# Mutating a minibinder against HypA

The target is the hydrogenase maturation factor HypA from Eubacteriales.

Target sequence: MHELSITEHLLEYCLTKAAEQNAVKIRSVRLCIGALKGIVPECIQTYLDLLAEGTIAEGMQVQAKILPLKIRCKDCGRNSEISSRQLFCPHCKGLHLQILSGKEFYIDSLEVDIDGNQSLTSDHGME

Starting binder sequence: RRIIPFHRDLDDDDDEDEPELSAEDGKVRVTFDRNGNRYEEVVTAANLAEFRSDLSDDIFDLVRRLLAQL

The predicted pose of the binder on its target:
Amino acid sequence: MHELSITEHLLEYCLTKAAEQNAVKIRSVRLCIGALKGIVPECIQTYLDLLAEGTIAEGMQVQAKILPLKIRCKDCGRNSEISSRQLFCPHCKGLHLQILSGKEFYIDSLEVDIDGNQSLTSDHGME
Amino acid sequence: RRIIPFHRDLDDDDDEDEPELSAEDGKVRVTFDRNGNRYEEVVTAANLAEFRSDLSDDIFDLVRRLLAQL
């Protein structure tokens, strides 16, 4: 499992995107993780806490969303969501399965602070 | 606070596209696309270990689990 390397790339992508948006802080990131991945979000969070020190991502939280295992049965043609522990078509009990989803691993969104304090307090002459 | 939609794949090197598994007679046939080519492997309980390096971890685990159901 390459969770340190994954977390390094995750942080880089988040910082780059936040800079493009002129964000002053990154609060959280939503990750989508397919049911077939062996990714442990808590491990990613642990590495992120260490790597983000001193950056606008310091203290950012990982919010993981698990995406389902979806198959198309080649015996009956129906699509189903199934458990990785019960690998058969729930409609016809067939064992010829095309994997449609469940291998995903991606960033979905960031929650950031934009310099909104400037719009009402610092720009209007706060003394 | 603001939510920025931002899609970025974190495991860019998953090269097993359109995986398909079928089971019959104690065998699992797995097919997938890799770099534009279609591959097929026939796996049994006796030879499963030989495929650990040939298949990604997630496909290997699926094949192993499907074999265990047979």

All structures and binding effects described here come from computation, and none has been measured.

1. Is the mutant with F6L, S22H and D58A worse at binding than the starting design, our first reference? No, it is predicted to be better. In a binder loop, L6 keeps the phenylalanine's contacts with target K17, I107 and L110 and adds target Y13. On the binder's third strand, H22 rests against target H96 as serine did. In its second helix, D58A trades a salt bridge to target K37 for packing against target K103. Closer nonpolar packing may outweigh the lost charge pair, but no single mutation can take the credit. This mutant becomes the reference.

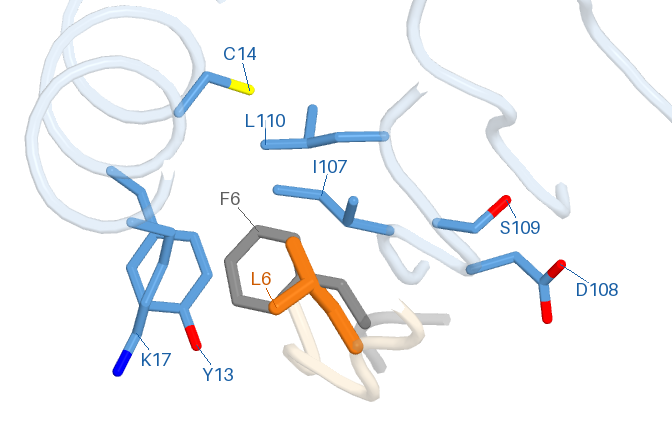
F6L is shown near target Y13, K17, I107 and L110, with the old side chain gray, the new one orange and target residues blue. These views use one predicted model apiece and draw its polar contacts as dashes; the description keeps to bonds found in a majority of the models.

2. Is binding lost with R1K, L6F and L66I? No, it is predicted to be preserved. At the binder's N-terminus, K1 comes close to the similarly charged target R27. F6 meets the same residues as L6, including target Y13, and I66 in the second helix still touches target L87. These conservative exchanges seem tolerated, which cautions against attributing the previous gain to L6 alone. The reference is unchanged.

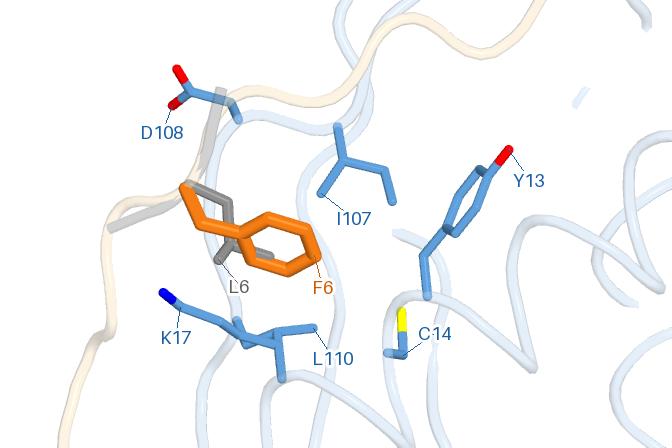
L6F is shown with target Y13, K17, I107 and L110.

3. In which direction do I4V, L66E and Q69M push binding? Sharply downward, by prediction. In the reference, I4 on the binder's first strand lies against target Q21 and V112. Binder L66 and Q69 cover target L87, with Q69 also hydrogen bonding to its backbone. The mutant cannot be placed reliably on the target, so its contacts are unknown. A carboxylate beside that leucine is a plausible cost, as are a shorter side chain at binder position 4 and the missing amide at 69. The reference stays.

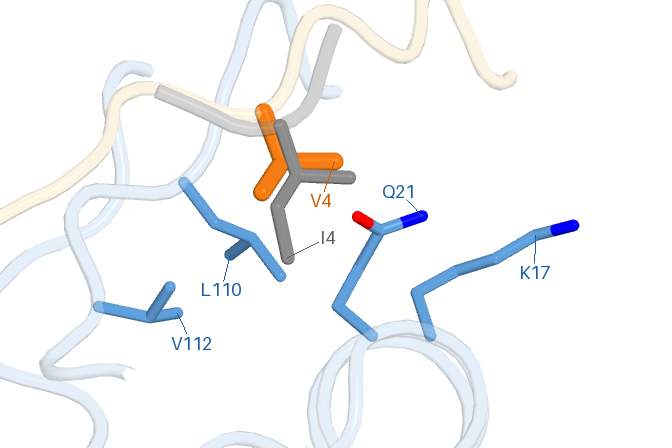
I4V is shown with target K17, Q21, L110 and V112.

4. How is binding affected by R8Y? Positively, according to the prediction. On the binder's second strand, tyrosine retains arginine's packing against target Y13 and I107 and the backbone pairing with I107. It also reaches target H9, both touching it and forming a hydrogen bond. As the only mutation, R8Y earns the credit, probably because a rigid ring with a polar tip suits this partly aromatic patch. It is carried into the reference.

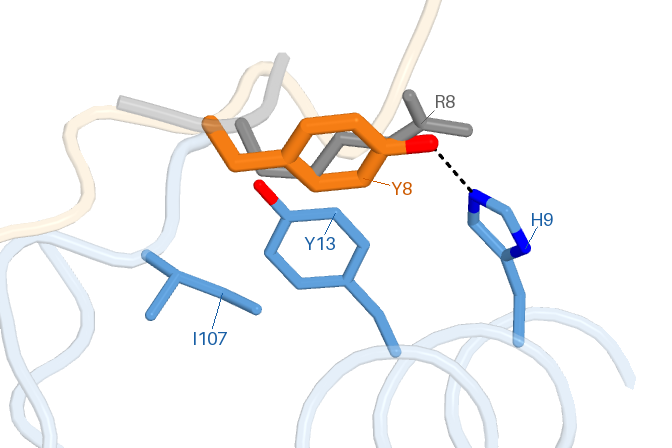
R8Y is shown with target H9, Y13 and I107.

5. What is the expected binding outcome of I4L, L10F and L21I relative to the reference? It is likely impaired. Binder L4 adds contact with target L110, and I21 keeps the third strand paired with target L97. The binder's loop residue F10 stays against target L10, F105, Y106 and I107 while reaching target H9. These contacts do not explain the decline, though they show that touching more of the target need not help. The mutations are dropped.

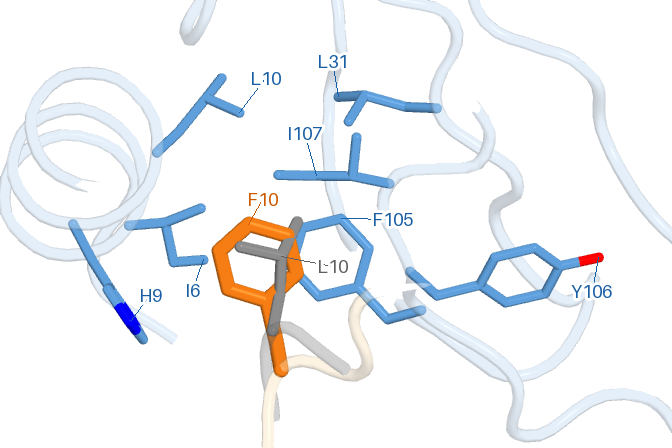
Binder L10F is shown with target H9, L10, F105, Y106 and I107.

6. Would P19K strengthen the binder's grip? No, the predicted grip is far weaker. Binder P19, in the loop just before the third strand, lies against target I99 and shares a backbone hydrogen bond with it. Lysine keeps the bond but loses the packing, and binder L62 also parts from I99. Nearby salt bridges rearrange: binder E18 replaces E16 at target K103, and binder E20 pairs with target K74. Proline probably supplies both a compact nonpolar surface and a useful backbone restraint. The reference keeps it.

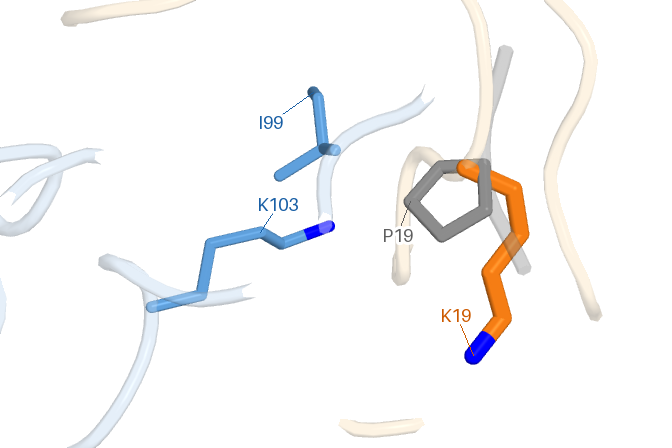
P19K is shown with target I99 and K103.

7. Is the mutant with L6F, L10I and E20R worse at binding than the reference? Yes, it is predicted to be much worse, and no dependable bound structure emerges. L6F is tolerated in mutant 2, so suspicion falls on the other mutations. Isoleucine branches close to the backbone and may fit poorly where binder L10 nestles against target F105 and I107. E20R reverses a charge on the third strand, beside positive target K74. Their effects cannot be separated, and the reference stands.

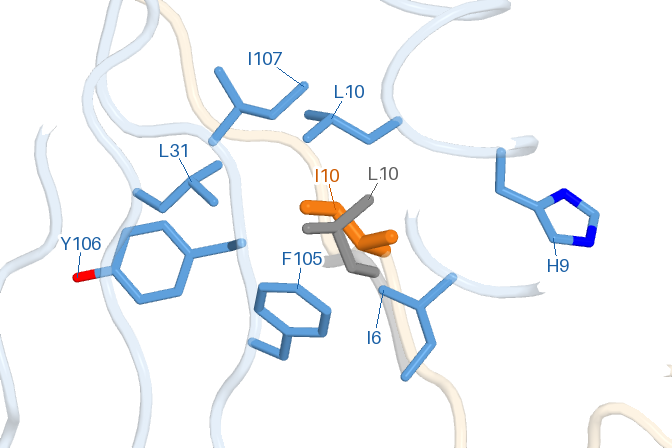
Binder L10I is shown with target L10, F105, Y106 and I107.

8. Is binding lost with D9F, E16D and L66F? Yes, modelled binding declines. On the binder's second strand, F9 leans on target Y106, which aspartate only grazed. Binder F66 extends beyond target L87 to L95 and L97. In the binder's acidic loop, the shorter D16 keeps a hydrogen bond from its backbone to target K103 but loses the salt bridge. That loss or awkwardly fitting rings could offset the extra packing. None of these mutations is kept.

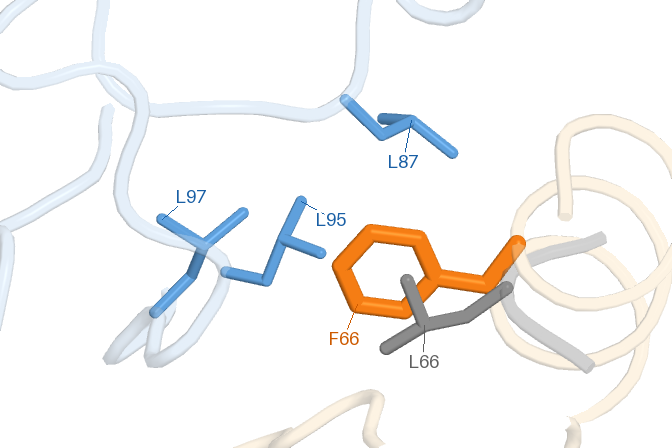
L66F is shown with target L87, L95 and L97.

9. In which direction do H7N, E20N and L21Y push binding? Steeply downward in the prediction. All three affect binder strands that pair with the target. In the reference, H7 lies against target Y106, E20 hydrogen bonds to target H96, and L21 joins backbones with target L97. The mutant's placement is too uncertain to read contacts from, so disturbed strand pairing is only a possible explanation. The reference is retained.

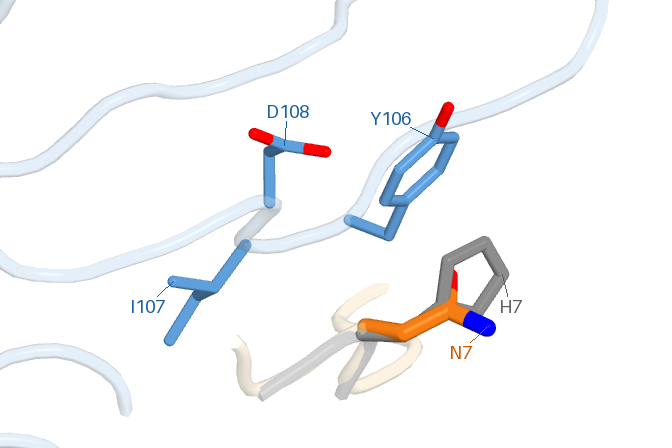
H7N is shown with target Y106, I107 and D108.

10. How is binding affected by D11E, P19Y and H22K? Negatively, as computed. In the binder's acidic loop, E11 keeps the salt bridge to target K37 and adds a hydrogen bond to target H2. Binder Y19 and K22 still touch target I99 and H96, respectively. However, binder E16 loses its bonds to target K103, and binder E20 no longer rests on target Q98. The E16 salt bridge also disappears with P19K, suggesting that proline organizes this loop, although its role is not isolated here. The reference does not change.

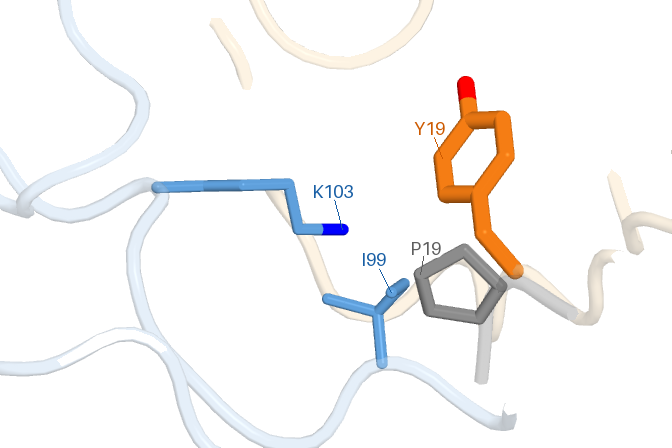
P19Y is shown with target I99 and K103.

11. What binding outcome is expected from R2F, D13N and E20T? It is likely comparable to the reference. On the binder's first strand, F2 gives up a hydrogen bond to target Q21 but adds packing against target V112, keeping their backbone pairing. D13N removes a loop salt bridge to target K37, and binder T20 retains target Q98 while releasing K74 and H96. Either the lost interactions matter little or the new packing compensates. With no clear gain, the reference remains.

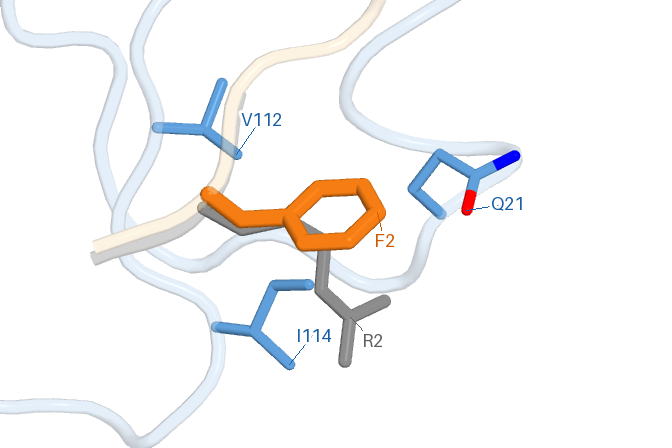
R2F is shown with target Q21, V112 and I114.

12. Would R2E, I4L and I59R strengthen the grip? No, they are predicted to weaken it greatly, leaving no trustworthy model of the complex. In the reference, I59 in the binder's second helix lies against target K103, so arginine there could bring repulsion. R2E and I4L alter the first strand where it runs along target L110 and V112. I4L also appears in mutant 5, but it is never tested alone. These mutations are discarded.

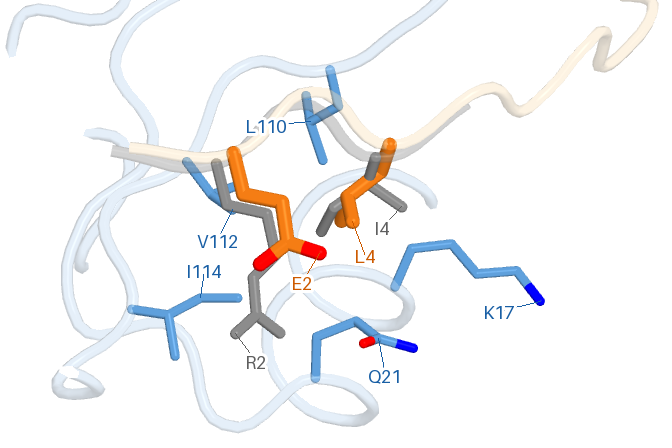
I4L and R2E are shown with target Q21, L110, V112 and I114.

13. Is the mutant with R1G, E16V and R65N worse at binding than the reference? No, its predicted binding is better. R1G sacrifices salt bridges to target E111 and D113 but removes a positive side chain near target R27. Binder V16 loses the salt bridge to target K103, while its backbone still hydrogen bonds there. In the second helix, N65 replaces arginine's packing against target S84 with a hydrogen bond to its backbone, and binder L62 now touches S84. Less repulsion or a better seated helix may explain the gain. The E16 salt bridge appears dispensable, making it a doubtful cause of earlier declines. This mutant becomes the reference.

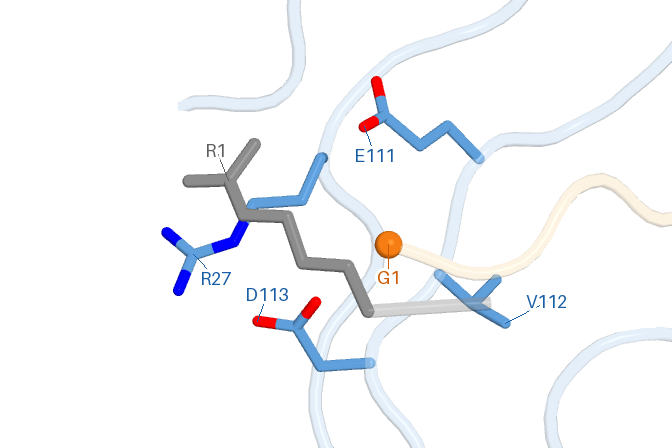
R1G is shown with target R27, E111, V112 and D113.

14. Is binding lost with D9L, E20W and Q69F? Yes, predicted binding falls a long way. Binder L9 gains packing against target Y106, but binder W20 loses the hydrogen bond to target H96. Binder F69 shifts to target F88, abandoning glutamine's packing and hydrogen bond at target L87, while binder L62 and N65 let go of target S84. Since mutant 11 tolerates losing the H96 bond, a loosened helix or tryptophan's bulk seems a likelier cause. The reference stays.

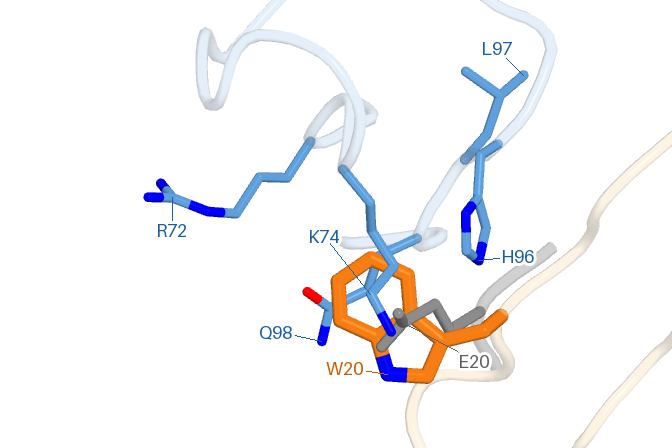
E20W is shown with target K74, H96 and Q98.

15. In which direction does D61R push binding? Neither way, as predicted binding stays about level. Binder D61, in the second helix, has no lasting contact with the target, whereas arginine hydrogen bonds to the backbone of target L36 and K37. The cost of ordering a long side chain and displacing water may cancel that benefit. The mutation is not adopted.

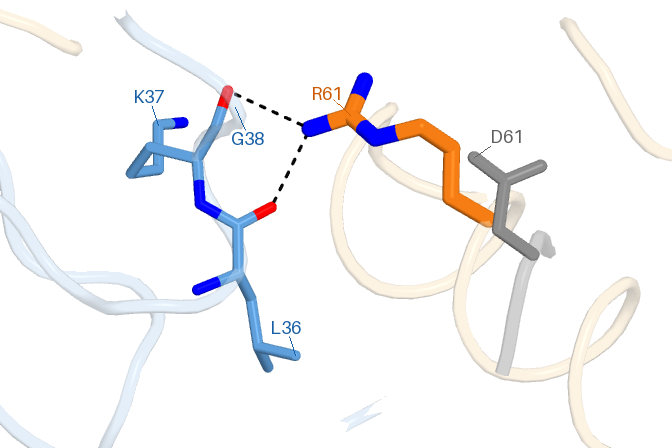
D61R is shown with target L36, K37 and G38.

16. How is binding affected by A58L? Negatively, the prediction says. Leucine touches target L36 and K103 just as alanine does, but other packing disappears: binder I59 leaves target K103, L62 leaves target S84, and D11 leaves target F105. The larger side chain may wedge the second helix away from the target. The reference keeps alanine.

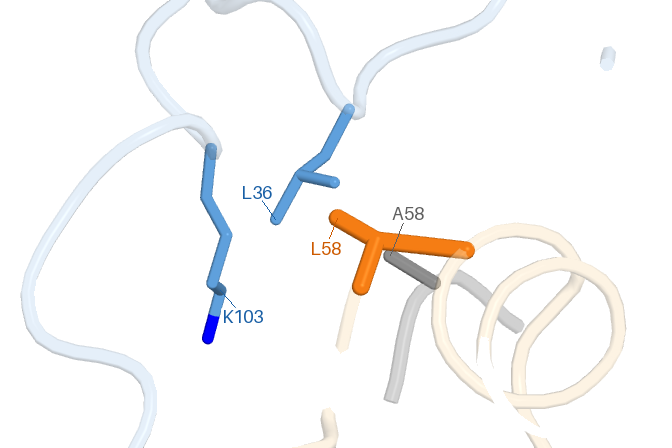
A58L is shown with target L36 and K103.

The best design overall is mutant 13, which carries R1G, F6L, R8Y, E16V, S22H, D58A and R65N. It is predicted to bind far better than the starting design, with a confidently modelled interface.

Final binder sequence: GRIIPLHYDLDDDDDVDEPELHAEDGKVRVTFDRNGNRYEEVVTAANLAEFRSDLSDAIFDLVRNLLAQL

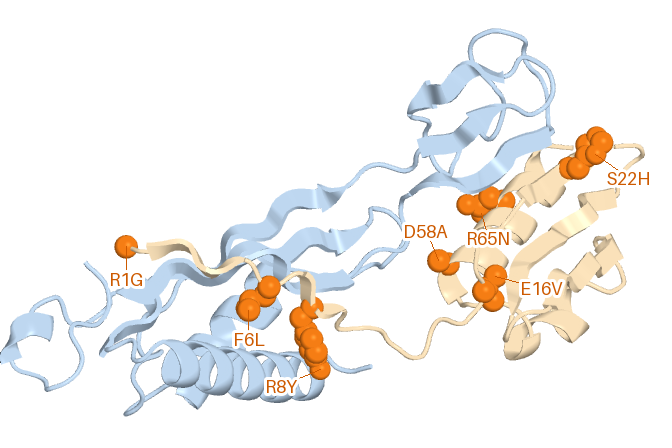
The final complex is shown with the target pale blue, the binder pale orange and side chains that differ from the start as orange spheres.

The predictions favor a binder that pairs its backbone with two stretches of HypA, L95 to I99 and F105 to V112, and supports that pairing with well-fitting side chains. Along the latter stretch, they favor binder I4, leucine or phenylalanine at 6, H7, Y8 and L10, with the clearest evidence for tyrosine at 8. Along the former, they favor binder P19 against target I99, followed by E20 (threonine appears tolerated), L21 and H22. In between, acidic binder D11 and D14 meet target K37 and K103.

On the binder's second helix, the predictions favor a small alanine at 58, aliphatic side chains at 59, 62 and 66, and amides at 65 and 69 that reach the backbone of target S84 and L87. They argue against replacing binder P19 or enlarging A58 to leucine. Less certainly, because those mutations come in groups, they disfavor negative charge beside target L87, positive charge facing target R27, K74 or K103, and bulky rings at binder positions 10, 20, 21, 66 and 69.